Q: The target is a DUF7683 domain-containing protein from Flavobacterium, possibly just one domain of it: MPYKRNNIVKIVTYIQESEYSNDLINREINCSHIPITILRTIFNNVGDDYEMFLPYEINLEKSITLNSFMNPPIMFDFSKYEYALQRYGDYEAI

The starting binder is a nanobody: QVQLVESGGGLVQAGGSLRLSCAASGIKGRIRVMGWYRQAPGKERELVAGIDVIEIYTYYADSVKGRFTISRDNAKNTVYLQMNSLKPEDTAVYYCAAIKFASASSRYWGQGTQVTVSS

Computed backbone of the complex, before any changes:
């Protein structure tokens, strides 16, 4: 069963850029405009994780495809950073 | 170099409690999910409880909801499973898991700790 949250009003999708040697996030890039149907195709069948709540690795091949949906394009630096696609539920403040 | 160190397993009577601990070290890059799986003899390994280390999501298998609690301390990369109201059906080897990415090659496992619940 996927995780559920009460009062989730939207799902936010971002690309997380982080350093290999520590837990530091360098930046997060919003890509919520990319439909999940496209993301499932890019990440090649996610099994029973239909909502893609698990973290997915972005390699060179996937970065090129993802960049076709980005304006401006993301400058990936795989020599310095690793990249994950992450999706989270978000609550709006009342 | 990668190490997941599990502790807290053992023999306990039905209705009893155990607390499992797991610390992960030596993993390059960011661990994103930690959790506990279990495997009874002749059965497939199943996810019992998980925690997203970035978000405060927790997951519990239906068979353990209300009895088991996963938590994480401030040191990060360390998780606990408080197991209350134990039943003989909870008897299994419990494996700590650390998940960097969803792919199988980015999941890391401990050696397992035996939990035996006697009636």
């Amino acid at each position: 069963m996927p995780y559920k949250r009460n009062n989730i009003v939207k799902i936010v999708t971002y690309i997380q850029e982080s350093e290999y040697s520590n837990d530091l996030i360098n930046r997060e890039i919003n890509c919520s405009h990319i439909p999940i149907t496209i993301l499932r195709t890019i990440f090649n069948n996610v099994g029973d994780d239909y909502e893609m709540f698990l973290p997915y690795e972005i390699n060179l091949e996937k970065s090129i495809t993802l960049n076709s949906f980005m304006n401006p394009p993301i400058m990936f630096d795989f020599s310095k950073y690793e990249y994950a696609l992450q999706r989270y539920g978000d609550y709006e403040a009342i | 170099q990668v190490q997941l160190v599990e502790s807290g397993g053992g023999l306990v009577q039905a209705g009893g409690s155990l607390r499992l601990s797991c610390a992960a070290s030596g993993i390059k890059g960011r661990i994103r999910v930690m959790g506990w799986y279990r495997q009874a003899p002749g059965k497939e390994r199943e996810l019992v409880a998980g925690i997203d280390v970035i978000e405060i999501y927790t997951y519990y298998a239906d068979s353990v909801k209300g009895r088991f609690t996963i938590s994480r301390d401030n040191a990060k990369n360390t998780v606990y499973l408080q197991m209350n109201s134990l039943k003989p059906e909870d008897t299994a080897v419990y494996y700590c898991a650390a998940i960097k990415f969803a792919s199988a090659s980015s999941r890391y496992w401990g050696q397992g700790t035996q939990v035996t619940v006697s009636s």

Where do they meet?

A: All three CDRs contact a target surface of strands, including Q16, S18, E82, A84 and Y88, and loops, including D23 and L54 to E57. Numbering is sequential along each chain, not by an antibody scheme. Every structure and binding effect here is computed rather than measured.

Q: Is the binder substitution R30Y, in CDR1, likely to harm binding?

A: No, it is predicted to be neutral. Arginine hydrogen-bonds to the backbone of target D23 and rests against I25, while tyrosine only grazes N22 and D23. Those arginine contacts seem dispensable, and the starting design remains the current lead.

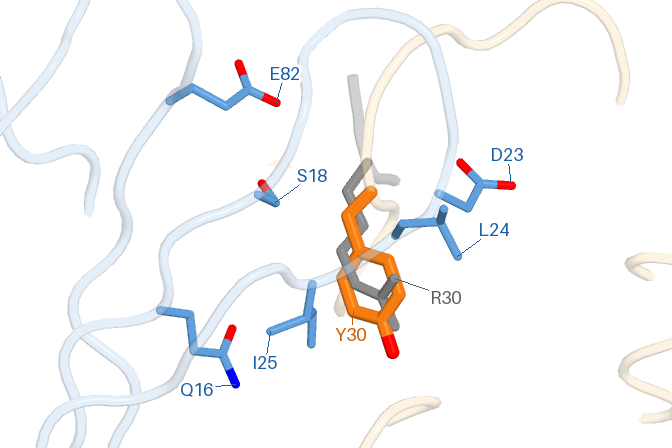
R30Y near target D23 and I25, with the old side chain gray, the new one orange and target residues blue. These views use one predicted model apiece and draw its polar contacts as dashes; the text counts only contacts that most of the models share.

Q: Is R32D, also in CDR1, predicted to strengthen or weaken binding?

A: To weaken it greatly, leaving no reliable pose. Arginine hydrogen-bonds to target Q16 and S18, lies against P55, A84 and Q86, and forms a salt bridge with E82. Aspartate is probably too short for that network and brings a like charge toward E82.

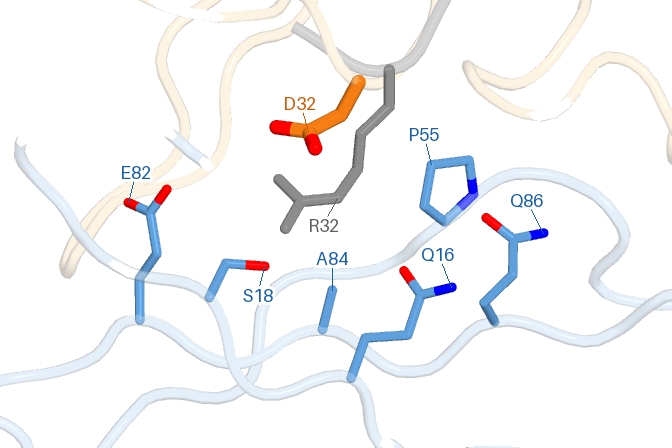
R32D with target Q16, S18 and E82.

Q: How would you rate F101K, in CDR3?

A: Very harmful, by prediction, with no dependable binding geometry. Phenylalanine sits against target Y56, E57 and A84. Lysine might seem suited to the nearby glutamates, but it presumably cannot replace the ring's broad nonpolar face.

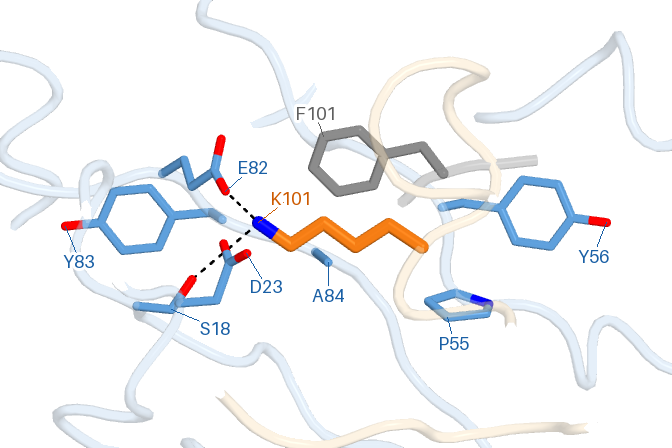
F101K with target Y56, E82 and A84.

Q: Would Y57D in CDR2, together with F101R, bind any differently from the current lead?

A: Yes, far more weakly in the prediction, and the pose becomes uncertain. Binder Y57 only brushes target I8, F53 and G89 beforehand. Losing the F101 ring is the likelier cause, but this mutant cannot separate the two.

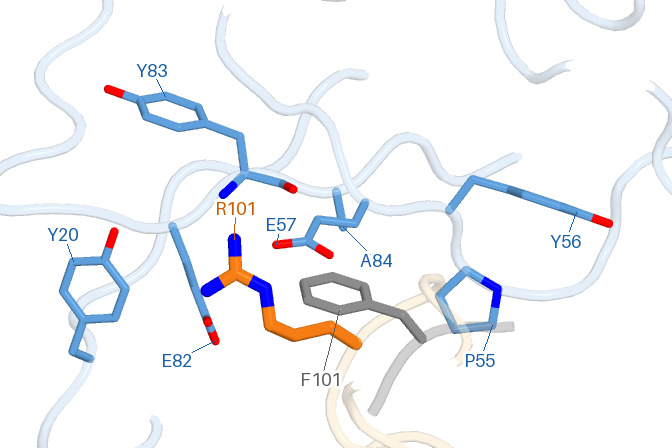
F101R, laid onto the earlier design's pose, with target Y56, E57 and A84.

Q: What is your best estimate for F101T with S106N, both in CDR3?

A: Much weaker predicted binding, again without a trustworthy pose. Binder S106 has no consistent target contact to lose, so suspicion falls on the small, polar threonine at 101, though neither substitution is isolated.

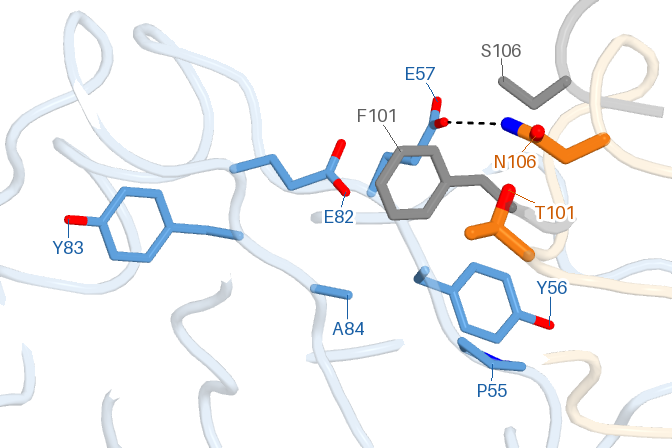
F101T and S106N, with target Y56, E57 and A84.

Q: Is F101I likely to be harmful?

A: Yes, severely: the prediction settles on no clear pose. Isoleucine is hydrophobic, but branched and smaller than phenylalanine. Covering target Y56, E57 and A84 apparently takes the ring's size or flatness too.

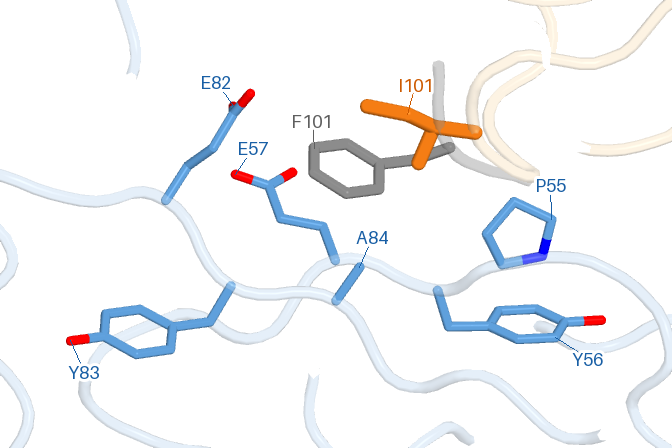
F101I with target Y56, E57 and A84.

Q: Is E55R in CDR2, with K100R in CDR3, predicted to strengthen or weaken binding?

A: To strengthen it greatly, and this mutant becomes the current lead. Binder E55 simply lies against target Y88. Arginine keeps that contact, reaches Y14 and forms a salt bridge with E28, while binder I54 settles against target I25. Position 100 pairs with target E82 as either lysine or arginine. The new contacts point toward the charge reversal at 55, but the credit belongs to the pair.

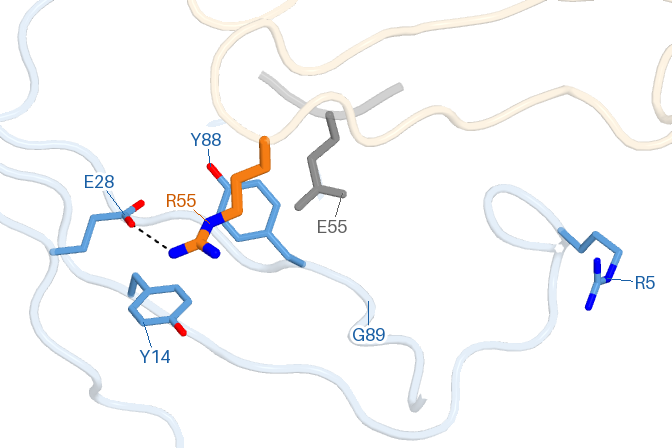
E55R with target Y14, E28 and Y88.

Q: How does D52A, in CDR2, rate?

A: Highly beneficial, by prediction, so it is carried forward. Aspartate hydrogen-bonds to target Q86 and Y88, whereas alanine only nestles against Y88. Binder R55 gains a hydrogen bond to target Y14 and binder Y57 meets target F53, though F101 loses target Y56. Plausibly, the aspartate's bonds do not repay the cost of stripping water from its charge.

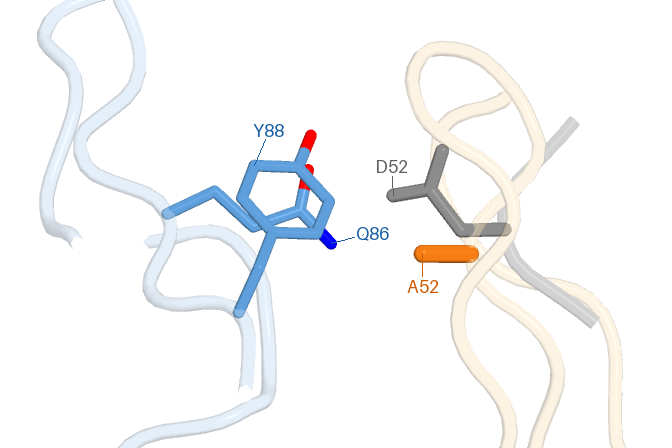
D52A with target Q86 and Y88.

Q: Would Y57K bind any differently from the current lead?

A: Yes, more weakly, as modelled. Tyrosine now spans target F53, Y88 and G89. Lysine retains only Y88, and binder A52 loses its own contact with that residue. A slender side chain seems to cover this patch poorly.

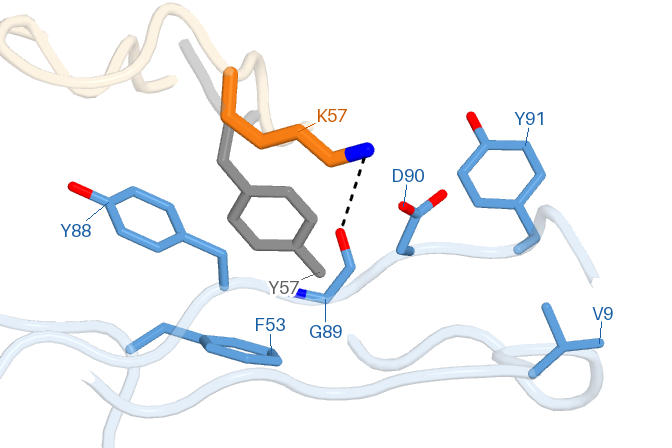
Y57K with target F53, Y88 and G89.

Q: Do you estimate that R32N strengthens, weakens or preserves binding?

A: Weakens it, by this prediction. Asparagine still touches target P55 but gives up A84, the S18 hydrogen bond and the E82 salt bridge. Binder R30 switches from target D23 to S18, and R55 loses its bond to target Y14. With a neutral replacement also faring poorly, arginine's reach and positive charge both look useful.

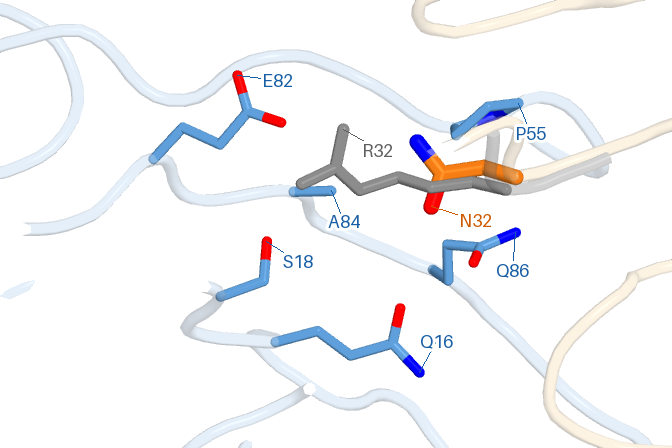
R32N with target S18, P55 and E82.

Q: Is I56Y, in CDR2, likely to harm binding?

A: No, it is predicted to help, and it joins the current lead. Isoleucine makes no lasting contact, whereas tyrosine lies against target Y91, probably extending the interface through aromatic packing. Binder R32 also regains its hydrogen bond to target Q16.

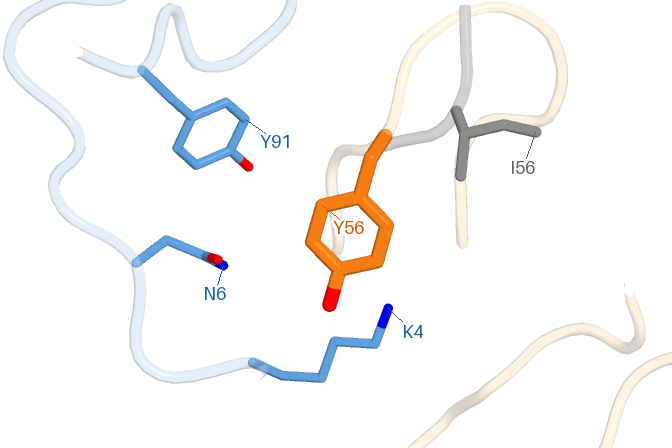
I56Y with target K4, N6 and Y91.

Q: Is I54E with Y59L, both in CDR2, predicted to strengthen or weaken binding?

A: Neither; predicted binding stays about the same, and the pair is not kept. Glutamate preserves isoleucine's contact with target I25, though it sits near the like-charged E28. Leucine takes over tyrosine's contact with target F53. Retained packing may explain the tolerance, although opposing effects could cancel.

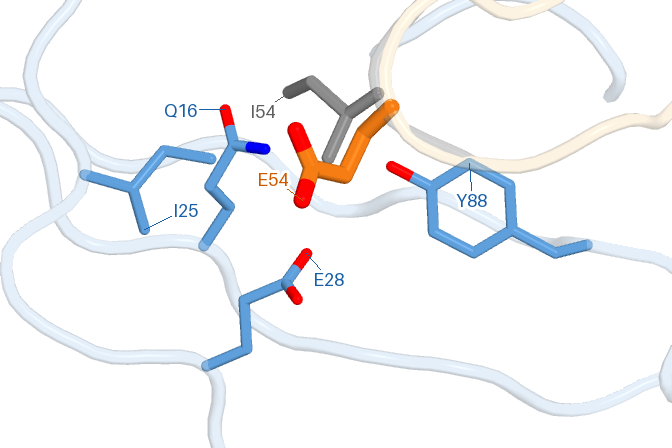
I54E with target I25 and E28.

Q: How would you rate G50A, in CDR2?

A: Neutral, by prediction, so glycine stays. It scarcely reaches target F53, while alanine's methyl group fits against the ring. That extra contact brings no evident gain.

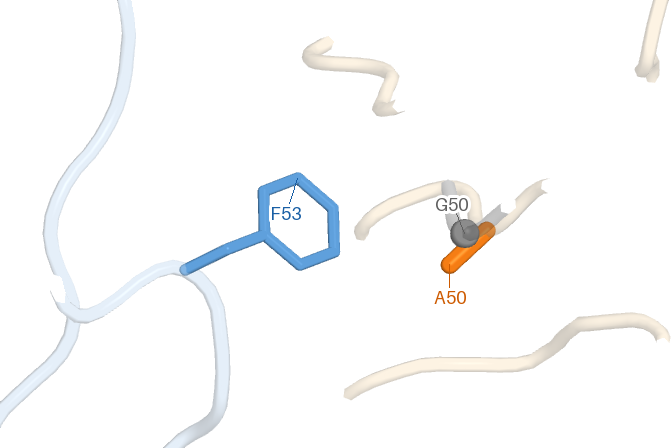
G50A with target F53.

Q: Would Y57R bind any differently from the current lead?

A: No, essentially no differently in the prediction, so tyrosine stays. It contacts target I11, F53, R87, Y88 and G89. Arginine keeps all but G89 and hydrogen-bonds to the backbones of E51, M52 and R87, at the price of approaching R87's positive charge. Binder Y56 also gains a backbone bond with target G89. Unlike lysine, arginine ends in a broad, flat group, which may stand in for the ring.

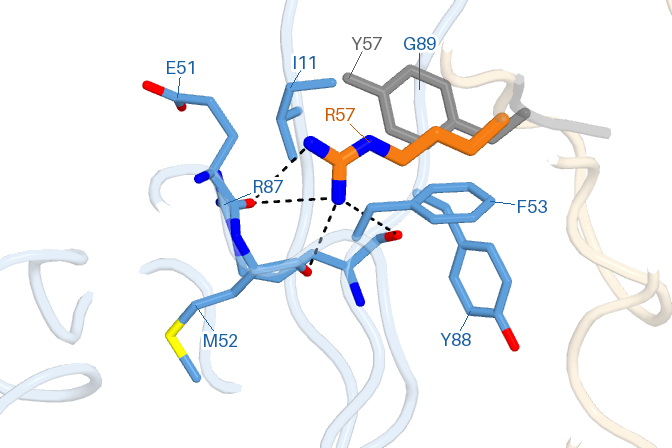
Y57R with target I11, F53, R87 and Y88.

Q: What is your best estimate for R30Q?

A: Predicted binding is preserved, and the current lead stands. Glutamine loses the hydrogen bond to the backbone of target D23, but keeps the backbone pairing with N22 and the packing against D23 and I25. As with tyrosine, the positive charge seems unnecessary here.

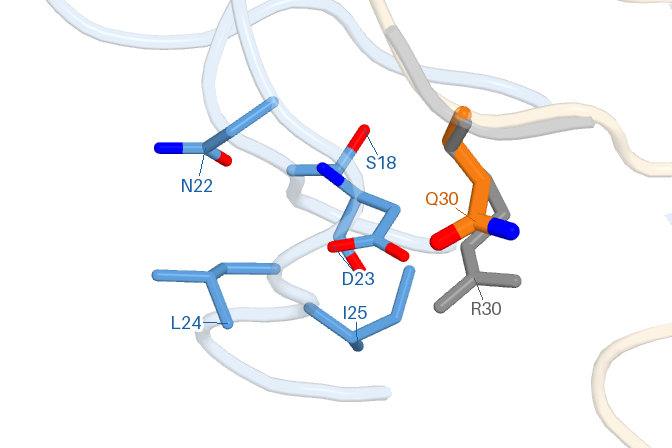
R30Q with target N22, D23 and I25.

Q: Is F101R on its own likely to be harmful?

A: Yes, it is predicted to be very harmful. Phenylalanine rests against target E57, E82 and A84. Arginine still touches E57 and A84 and forms a salt bridge with E82, but CDR1 contacts shift. Binder R32 pairs with target D23 and loses A84 and its backbone bond with Q86, while R30 loses its bond to D23. The added salt bridges apparently cannot make up for the ring.

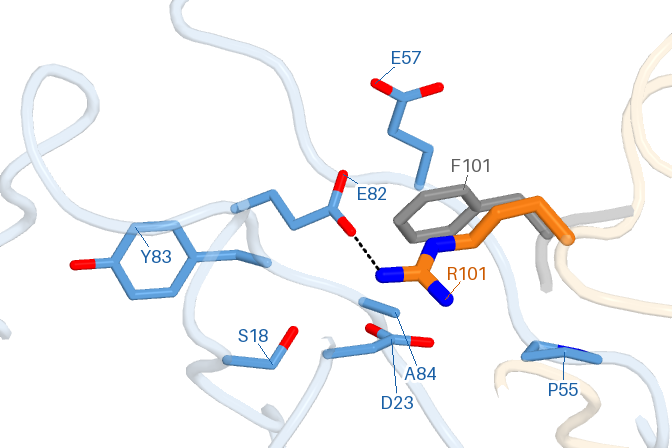
F101R with target E57, E82 and A84.

Q: Which design comes out best overall?

A: The one carrying D52A, E55R, I56Y and K100R, which has a confidently modelled interface and is predicted to bind far better than the start: QVQLVESGGGLVQAGGSLRLSCAASGIKGRIRVMGWYRQAPGKERELVAGIAVIRYYTYYADSVKGRFTISRDNAKNTVYLQMNSLKPEDTAVYYCAAIRFASASSRYWGQGTQVTVSS

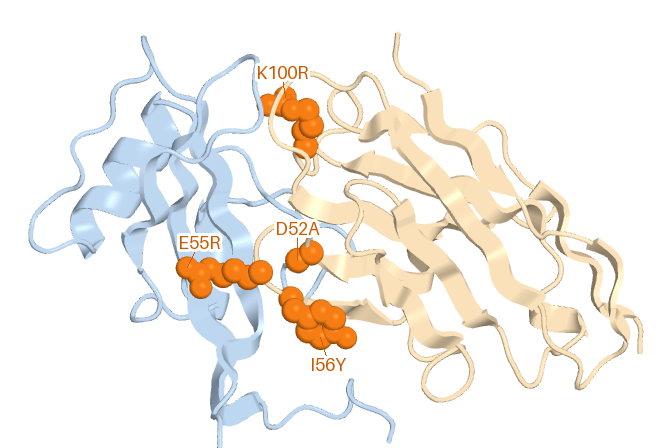
The final complex, with the target pale blue, the binder pale orange and side chains that differ from the start as orange spheres.

Q: What does this target want from a binder?

A: The predictions favor two anchors: phenylalanine at binder 101, against target E57, E82 and A84, and arginine at 32, linking Q16, S18 and E82. They also favor arginines at 55 and 100, assessed only together, facing target E28 and E82.

In CDR2, they favor small, uncharged alanine at 52 against target Y88, tyrosine at 56 against Y91, and a broad side chain at 57, tyrosine or arginine, across F53 and Y88. Binder positions 30 and 50 tolerate the substitutions tried, as do 54 and 59 jointly.

They disfavor aspartate at 52, lysine at 57, short side chains at 32, and every replacement tried at 101, even a positive one that pairs with the neighboring acid.